An arginine on one of the target's helices met two binder glutamates at once in the starting model, beside a long strip of mostly nonpolar side chains. The target was an ESX-1 secretion-associated protein EspA/EspE-like domain-containing protein from Mycobacteriaceae, and the binder a 76-residue minibinder that lay against it with two helices. All structures and outcomes here were computed, and none was measured.

Target sequence: MVTWSHARSTLGDGTPQDGAAFDRSDHLRQAQSRVESAAPGARWTGTTADSYAEANSKQGWTLRRMAELDQRLGTEIDRSAAAVAAGRRNLDEVKQWVHDAASAVPPGVDREQTLIPIVRKGIGDVADVVQQTNGDLSAIGARIRTIGNEYRGLGDEPDVSTAVQL

Starting binder: MSVEERFEEDLQEMRDILKELKEDAKEAKESGDIDKLLNFERQIEFIEELLKHADEIIAIYRESLGEPNFNFEDNQ

Predicted complex (target, then binder):
């Protein structure tokens, strides 16, 4: 039997969800384009025009960054859902294998002795699938935490910190 | 000790861990630590799936020995 303390220590923080909740990147790209096309032209000269152009460019950069982060997060959410689905399919395959192997055991006085290793292997394989799935999700969770930290870095700007918390 | 009792004893450690995780999740929820709460809830889900599949495999063992079904899955 696989020790559970090892599996617990490798578990990531990602939660399976589809990526539809994070498909707002198109809206952010459109806002980014409008901000960039509104930038003052060469007719604006002097310190005030330089300050306005600088503020507009920083807002555009921030919106582009948020759209990139939203897209990355949606990708990781999709990967998490796929990893969970694959884990469930793998668990079903283990059960089917145990069923098929047990059904292939011929009748006889030593049937129980033959079934014991089949069942033990099945239970061990279930634990291995859980551990493998947890490992995959741990890597995804680490990337999601990195994305979350990058959102918080944008929160040093006044309006970004209230927009997103994951 | 029967073989079935030995299988259940091996799984009891996982049930004890599940109980501890549920207590940890409650504590994380009360303290507002969302990252810990989500982590514990994911671990709980996986242990519950593991235990469910292990119980199903043990049921296959019982059926293969010709023991009566004490949990009916078919609808009658």
């Amino acid at each position: 039997m696989v020790t559970w303390s090892h599996a617990r220590s490798t578990l990531g923080d990602g939660t399976p969800q589809d990526g539809a909740a994070f498909d707002r990147s198109d809206h952010l790209r459109q806002a980014q384009s409008r901000v960039e096309s509104a930038a003052p032209g060469a007719r604006w000269t002097g310190t005030t025009a330089d300050s306005y152009a600088e503020a507009n460019s920083k807002q555009g950069w921030t919106l582009r960054r948020m759209a990139e982060l939203d897209q990355r997060l949606g990708t990781e959410i999709d990967r998490s859902a796929a990893a969970v689905a694959a884990g469930r399919r793998n668990l079903d395959e283990v059960k089917q294998w145990v069923h098929d192997a047990a059904s292939a055991v011929p009748p006889g006085v030593d049937r129980e002795q033959t079934l014991i290793p089949i069942v033990r292997k099945g239970i061990g394989d279930v634990a291995d699938v859980v551990q493998q799935t947890n490992g995959d999700l741990s890597a995804i969770g680490a990337r999601i935490r990195t994305i979350g930290n990058e959102y918080r870095g944008l929160g040093d700007e006044p309006d970004v910190s209230t927009a997103v918390q994951l | 000790m029967s073989v079935e009792e030995r299988f259940e004893e091996d799984l009891q450690e996982m049930r004890d861990i599940l109980k501890e995780l549920k207590e940890d999740a409650k504590e994380a929820k009360e303290s507002g630590d969302i990252d810990k709460l989500l982590n514990f809830e994911r671990q709980i889900e996986f242990i519950e799936e593991l235990l469910k599949h292990a119980d199903e495999i043990i049921a296959i063992y019982r059926e293969s020995l010709g023991e009566p079904n004490f949990n009916f899955e078919d609808n009658q």

Each candidate was made by substituting residues in the template, the best binder up to that point, and was compared with it.

## Candidate 1

The modeled complex suggested that Phe7Gln, Leu21Tyr and Leu65Arg together loosened binding. No reliable pose emerged. In the template, Phe7 on the first helix had rested against target Val119 and Arg120, Leu65 on the second had touched target Glu112 and Leu115, and Leu21 had no lasting partner. Two greasy contact residues became polar, which may have been the cost.

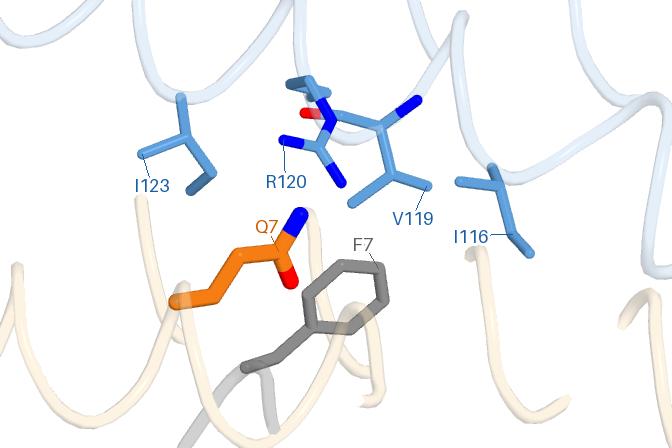
Phe7Gln beside target Ile116, Val119, Arg120 and Ile123, with the old side chain gray, the new one orange and the target's residues blue. Dashes in these pictures mark polar contacts in a single prediction; a bond that most other predictions lack is treated as absent in the text.

## Candidate 2

The predicted grip of the Leu38Tyr, Asn39Leu and Ala54Pro variant loosened. It could not be placed with confidence, and none of these second-helix positions had held a steady contact, so lost contacts offered no explanation. Proline lacks the amide hydrogen that a helix needs, and it may have distorted this one.

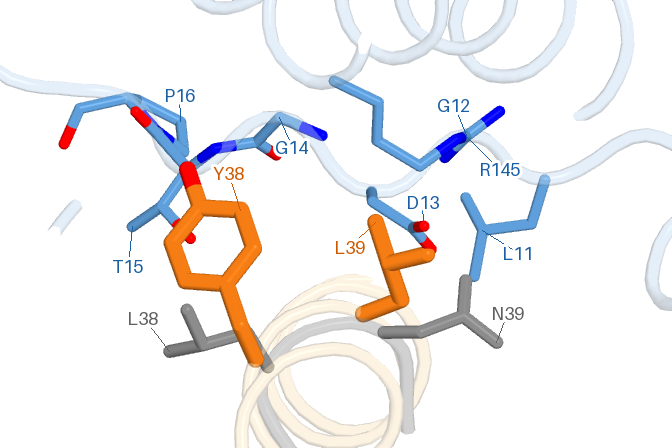
Asn39Leu and Leu38Tyr, laid onto the template's pose, with target residues Leu11 to Pro16 and Arg145.

## Candidate 3

Glu45Ser with Ala54Phe likely disfavored complex formation, according to the prediction. The pose was again uncertain. Serine removed the charge that Glu45 had paired with target Arg88, while phenylalanine put a large ring where a small alanine had made no regular contact. Crowding was plausible, but the two effects were not separated.

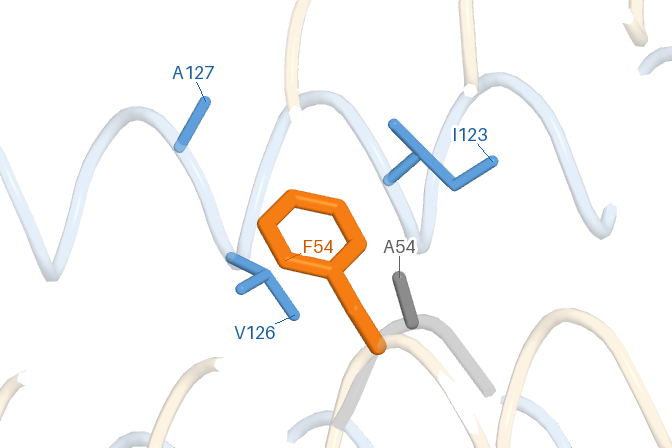
Ala54Phe with target Ile123, Val126 and Ala127.

## Candidate 4

The modeled complex suggested that Ile47Thr with Glu56Asp tightened binding greatly. On the second helix, Ile47 had lacked a steady partner, whereas Thr47 hydrogen-bonded to target Asn134. Threonine resembles isoleucine in its branching but offers a hydroxyl to a neighboring amide. The shorter Asp56 kept the packing and salt bridge with target Lys95.

The pose also shifted, bringing binder Met14 against target Val130 and letting binder Gln43 hydrogen-bond to target Ser138. Neither substitution was tested alone, and both were carried into the new template.

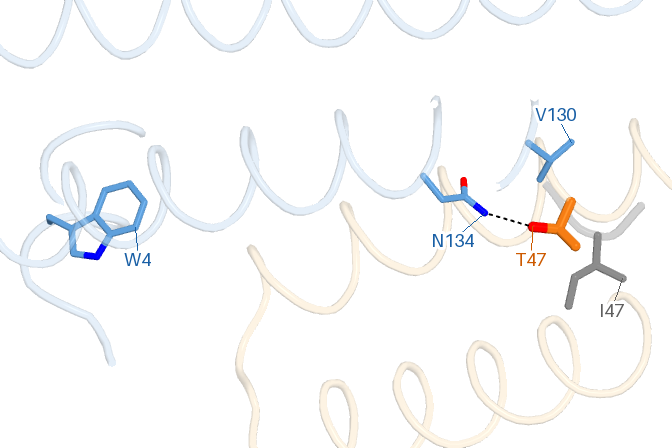
Ile47Thr with target Trp4, Val130 and Asn134.

## Candidate 5

The predicted grip of the Asp33Ile, Ser64Phe and Asn69Ile variant loosened sharply. Near the end of the second helix, Phe64 kept serine's backbone hydrogen bond to target Arg111 and its contact with Leu115, and also reached target His99, Ala102 and Ser103. Binder Leu65 lost its hold on target Leu115. Loop positions 33 and 69 had no steady contacts before or after. These changes hardly explained so large a drop, though exposed isoleucines may have suited the loops poorly.

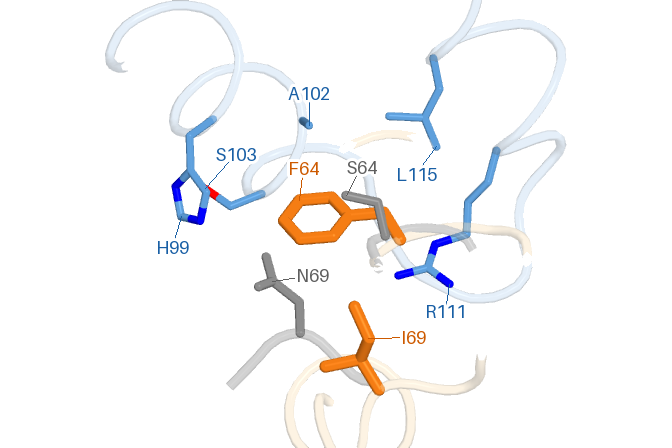
Ser64Phe and Asn69Ile, with target His99, Ala102, Ser103, Arg111 and Leu115.

## Candidate 6

In the prediction, Gln43Met, Phe46Leu and Tyr61Met likely disfavored complex formation. All three lay on the second helix. The methionines still packed, but Gln43's hydrogen bond to target Ser138 and Tyr61's to target Glu112 were gone. Leu46 kept target Val130 and Thr133 without reaching Gly87, Arg88 or Leu91 as the ring had. Binder Arg6 gained a salt bridge to target Glu112, while other first-helix contacts fell away. The missing polar groups and thinner packing could both have contributed.

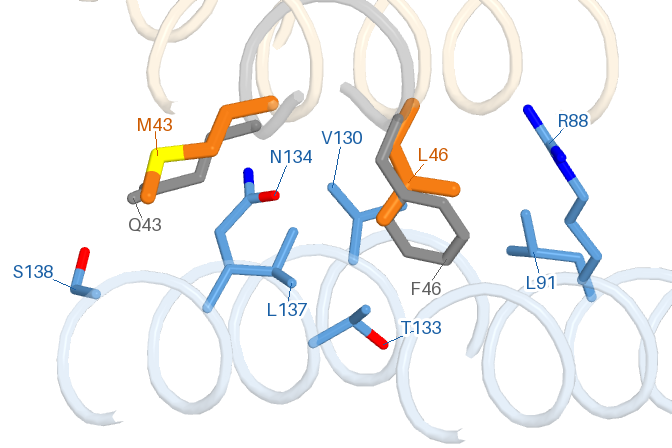
Phe46Leu and Gln43Met, with target Arg88, Leu91, Val130, Thr133, Asn134, Leu137 and Ser138.

## Candidate 7

The modeled complex suggested that Phe46Ser with Ile60Leu loosened binding. Leu60 met target Val98 and His99 just as isoleucine had. Ser46 only grazed target Val130, Thr133 and Asn134, and binder Met14 and Tyr61 each lost some packing. Serine probably supplied too little in place of the ring's broad contact.

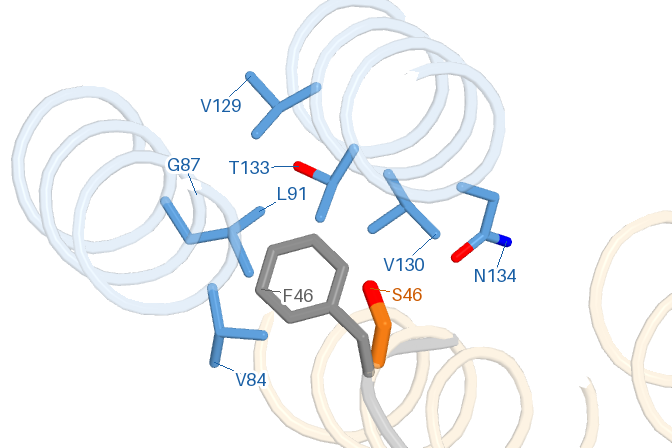
Phe46Ser with target Val84, Gly87, Leu91, Val129, Val130, Thr133 and Asn134.

## Candidate 8

The predicted grip of the Phe7Tyr, Glu45Gly and Glu49Lys variant loosened greatly. No dependable pose was found. Both glutamates had formed salt bridges with target Arg88, and Lys49 now offered it a like charge. Glycine tends to weaken a helix, and Tyr7 added a hydroxyl to a ring that had sat among target Ile116, Val119, Arg120 and Ile123. Any of these could have mattered.

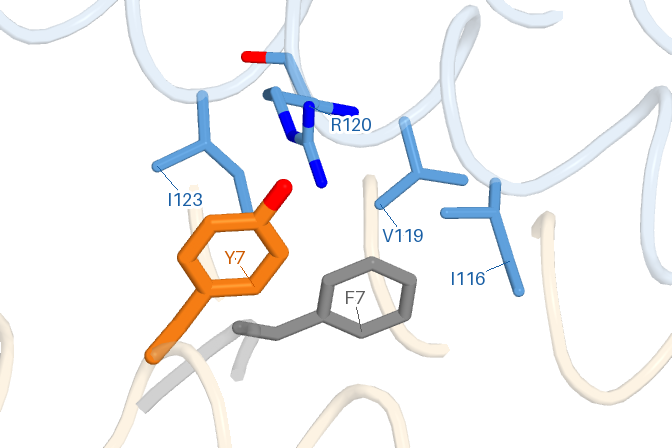
Phe7Tyr with target Ile116, Val119, Arg120 and Ile123.

## Candidate 9

Leu11Arg alone likely disfavored complex formation, by a wide predicted margin. Leu11, on the first helix, had leaned on target Ile123, but arginine found no stable partner. Binder Ile57 picked up Ile123, yet binder Phe7 lost target Ile116 and binder Met14 lost target Val130. A long, charged side chain apparently unsettled the helix's fit along this nonpolar surface.

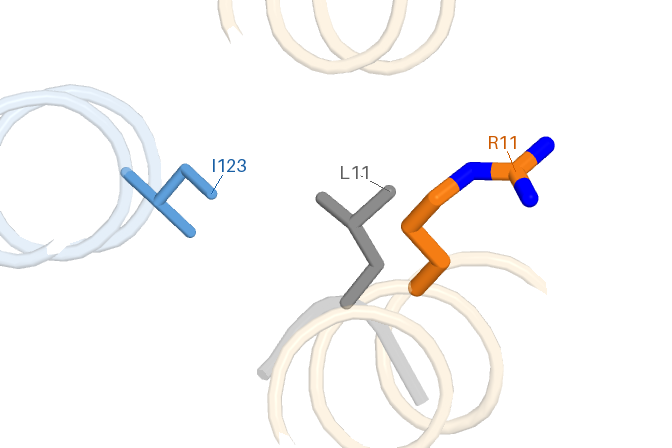
Leu11Arg with target Ile123.

## Candidate 10

The modeled complex suggested that Phe7Ile loosened binding markedly. Where the ring had spanned target Ile116, Val119, Arg120 and Ile123, isoleucine merely brushed Val119 and Ile123. Binder Leu11 and Ile58 also lost target Ile123, and binder Met14 lost target Val130. Being hydrophobic was evidently not enough, and the ring's reach and flat shape seemed to seat the surrounding residues.

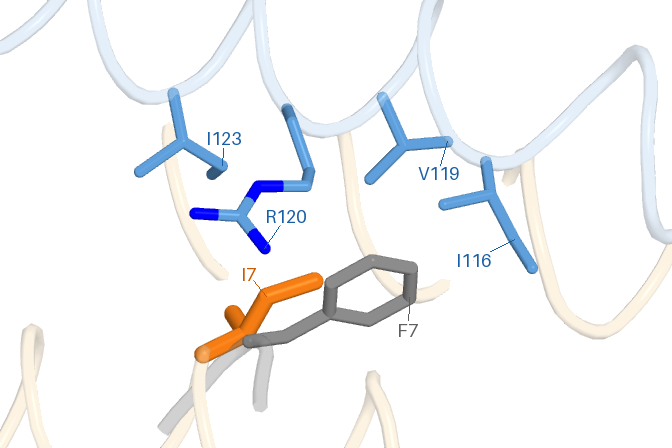
Phe7Ile with target Ile116, Val119, Arg120 and Ile123.

## Candidate 11

The predicted grip of the Met14Leu variant tightened. Leucine kept methionine's contacts with target Ala127 and Val130 and added Val126. Elsewhere, binder Ile17 reached target Gln131 and binder His53 hydrogen-bonded to target Lys95. The branched, less flexible side chain probably fitted this nonpolar patch more snugly, and Leu14 joined the template.

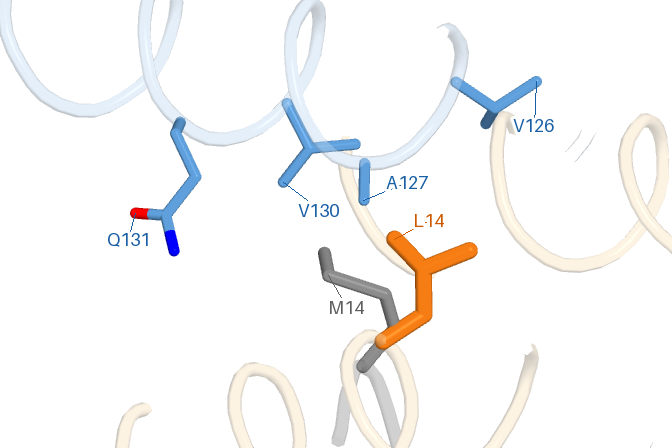
Met14Leu with target Val126, Ala127, Val130 and Gln131.

## Candidate 12

Phe7Gln with Asp56Asn likely disfavored complex formation, and strongly so in the prediction. The model settled on no trustworthy pose. Asparagine removed the charge paired with target Lys95, and glutamine replaced the ring that had covered target Ile116, Val119, Arg120 and Ile123. Given the result with Phe7Ile, the missing ring was the likelier cause.

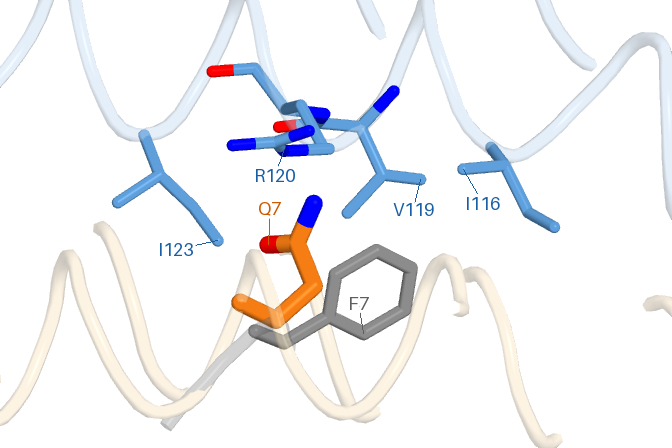
Phe7Gln, laid onto the template's pose, with target Ile116, Val119, Arg120 and Ile123.

## Candidate 13

The modeled complex suggested that Asp10His with Asp33Asn loosened binding severely. The binder's placement became uncertain. In the template, Asp10 on the first helix had touched target Ile123 and formed a salt bridge with Arg120, while Asp33 in the loop had paired with target Arg145. Losing a negative charge opposite each arginine was a plausible cause, with the share of each unknown.

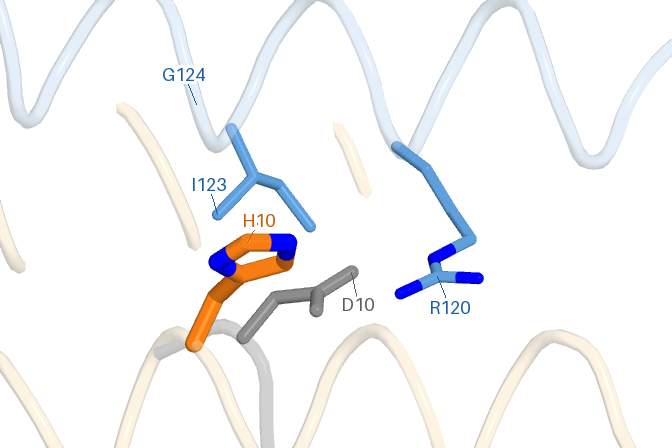
Asp10His, laid onto the template's pose, with target Arg120, Ile123 and Gly124.

## Candidate 14

The predicted grip of the Asp35Glu, Leu50Ala and Ser64Glu variant tightened. At the start of the second helix, the longer Glu35 formed a salt bridge with target Arg145, which aspartate had only skimmed. At the other end, Glu64 kept serine's contacts and added a salt bridge to target Arg111, a hydrogen bond to Ser103 and packing on Ala102.

Between them, Ala50 retained target Leu91 but gave up Val126, Val129 and Val130. Binder Glu13 also gained a hydrogen bond to target Gln131, and binder His53 lost the one to target Lys95. The new charge pairs may have driven the gain, but no substitution was isolated. All three entered the template.

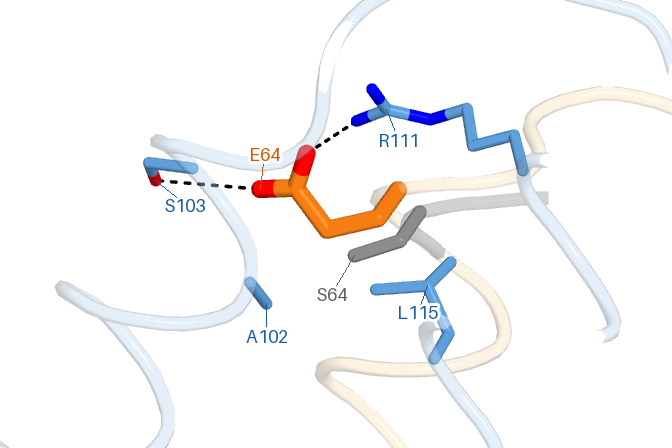
Ser64Glu with target Ala102, Ser103, Arg111 and Leu115.

## Candidate 15

Ala50Gly with Ile57Ala likely left complex formation about unaffected, as modeled. Gly50 made only glancing contact with target Leu91, Val126 and Val130. Ile57 had packed against target Lys95, Val98, Val119 and Gly122, whereas alanine scarcely reached the two valines. Binder Ala54 gained contact with target Ile123, perhaps compensating in part. Bulk here seemed dispensable, and the template was kept.

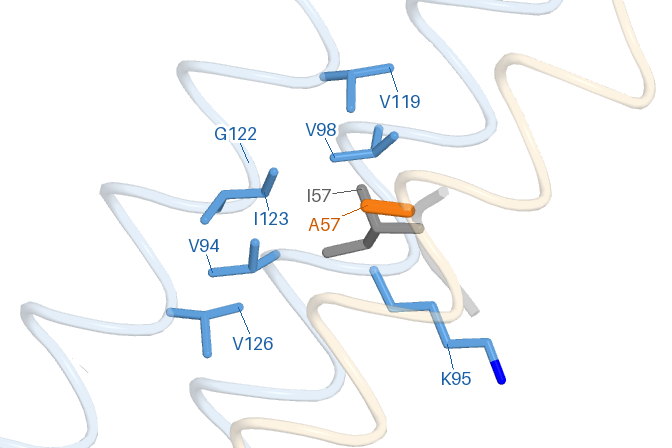
Ile57Ala with target Val94, Lys95, Val98, Val119, Gly122, Ile123 and Val126.

## Candidate 16

The modeled complex suggested that Phe46Glu with Thr47Glu did not appreciably change binding. Glu46 gave up most of the ring's packing, but touched target Val84 and Thr133 and formed a salt bridge with Arg88. Glu47 preserved threonine's contact with target Val130 and its hydrogen bond to Asn134. Binder Leu14 lost target Val126 and Val130. The new charge pair, unavailable to leucine or serine at position 46, may have offset the lost packing. The template stayed.

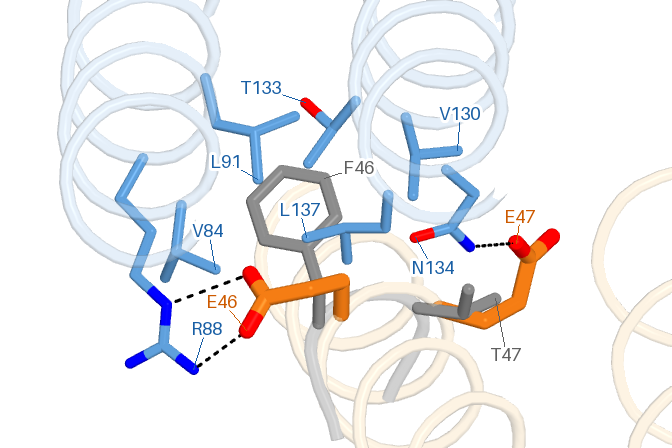
Phe46Glu and Thr47Glu, with target Val84, Arg88, Leu91, Val130, Thr133, Asn134 and Leu137.

## Candidate 17

The predicted grip of the Glu45Gln and Asp56Ser variant neither tightened nor loosened noticeably. Glu45 was by then only at the fringe of target Arg88, as was its replacement. Ser56 still touched target Lys95 without the salt bridge. Neither charge appeared essential in this template, which was retained.

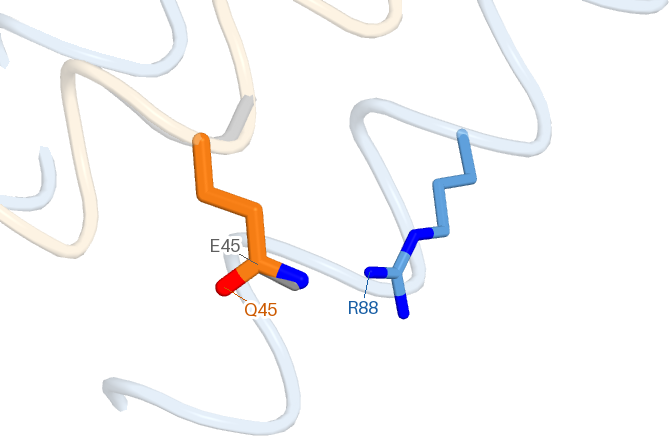
Glu45Gln with target Arg88.

## What the predictions favored

Candidate 14 was the best design overall, carrying Met14Leu, Asp35Glu, Ile47Thr, Leu50Ala, Glu56Asp and Ser64Glu. It had a confidently modeled interface and was predicted to bind far better than the starting design.

Final binder: MSVEERFEEDLQELRDILKELKEDAKEAKESGDIEKLLNFERQIEFTEEALKHADDIIAIYREELGEPNFNFEDNQ

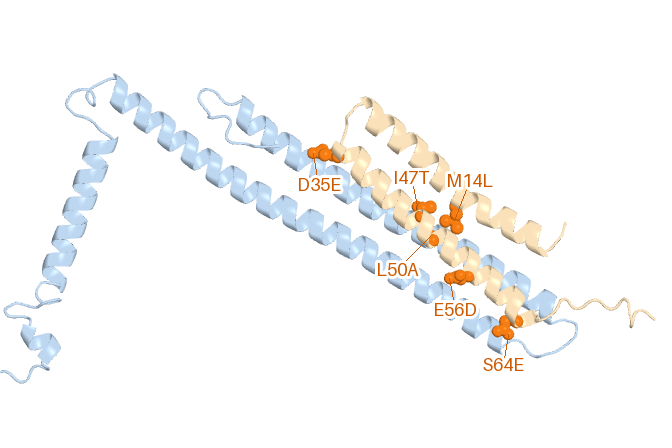
The whole final complex, with the target pale blue, the binder pale orange and the side chains that differ from the start shown as orange spheres.

The predictions favored a closely fitted nonpolar face on the binder's first helix, against the target stretch from Ile116 to Val130. The clearest evidence, from single substitutions, supported phenylalanine at position 7 and leucine at 11 and 14. On the second helix, the favored design had a hydrogen-bonding side chain at 47 for target Asn134, with Gln43 and Tyr61 bonding to target Ser138 and Glu112. Position 46 did best with a broad ring or, alongside Glu47, an acid that reached target Arg88.

Around this core, the predictions favored acids facing the target's arginines: binder Asp10 at Arg120, Asp33 and Glu35 at Arg145, Glu49 at Arg88 and Glu64 at Arg111. That evidence came only from combined substitutions. Small residues were tolerated at binder positions 50 and 57, as were neutral ones at 45 and 56. The changes to avoid were replacing Phe7 or putting arginine at 11 and, less certainly, placing a positive charge opposite target Arg88 or a proline or large ring at binder position 54.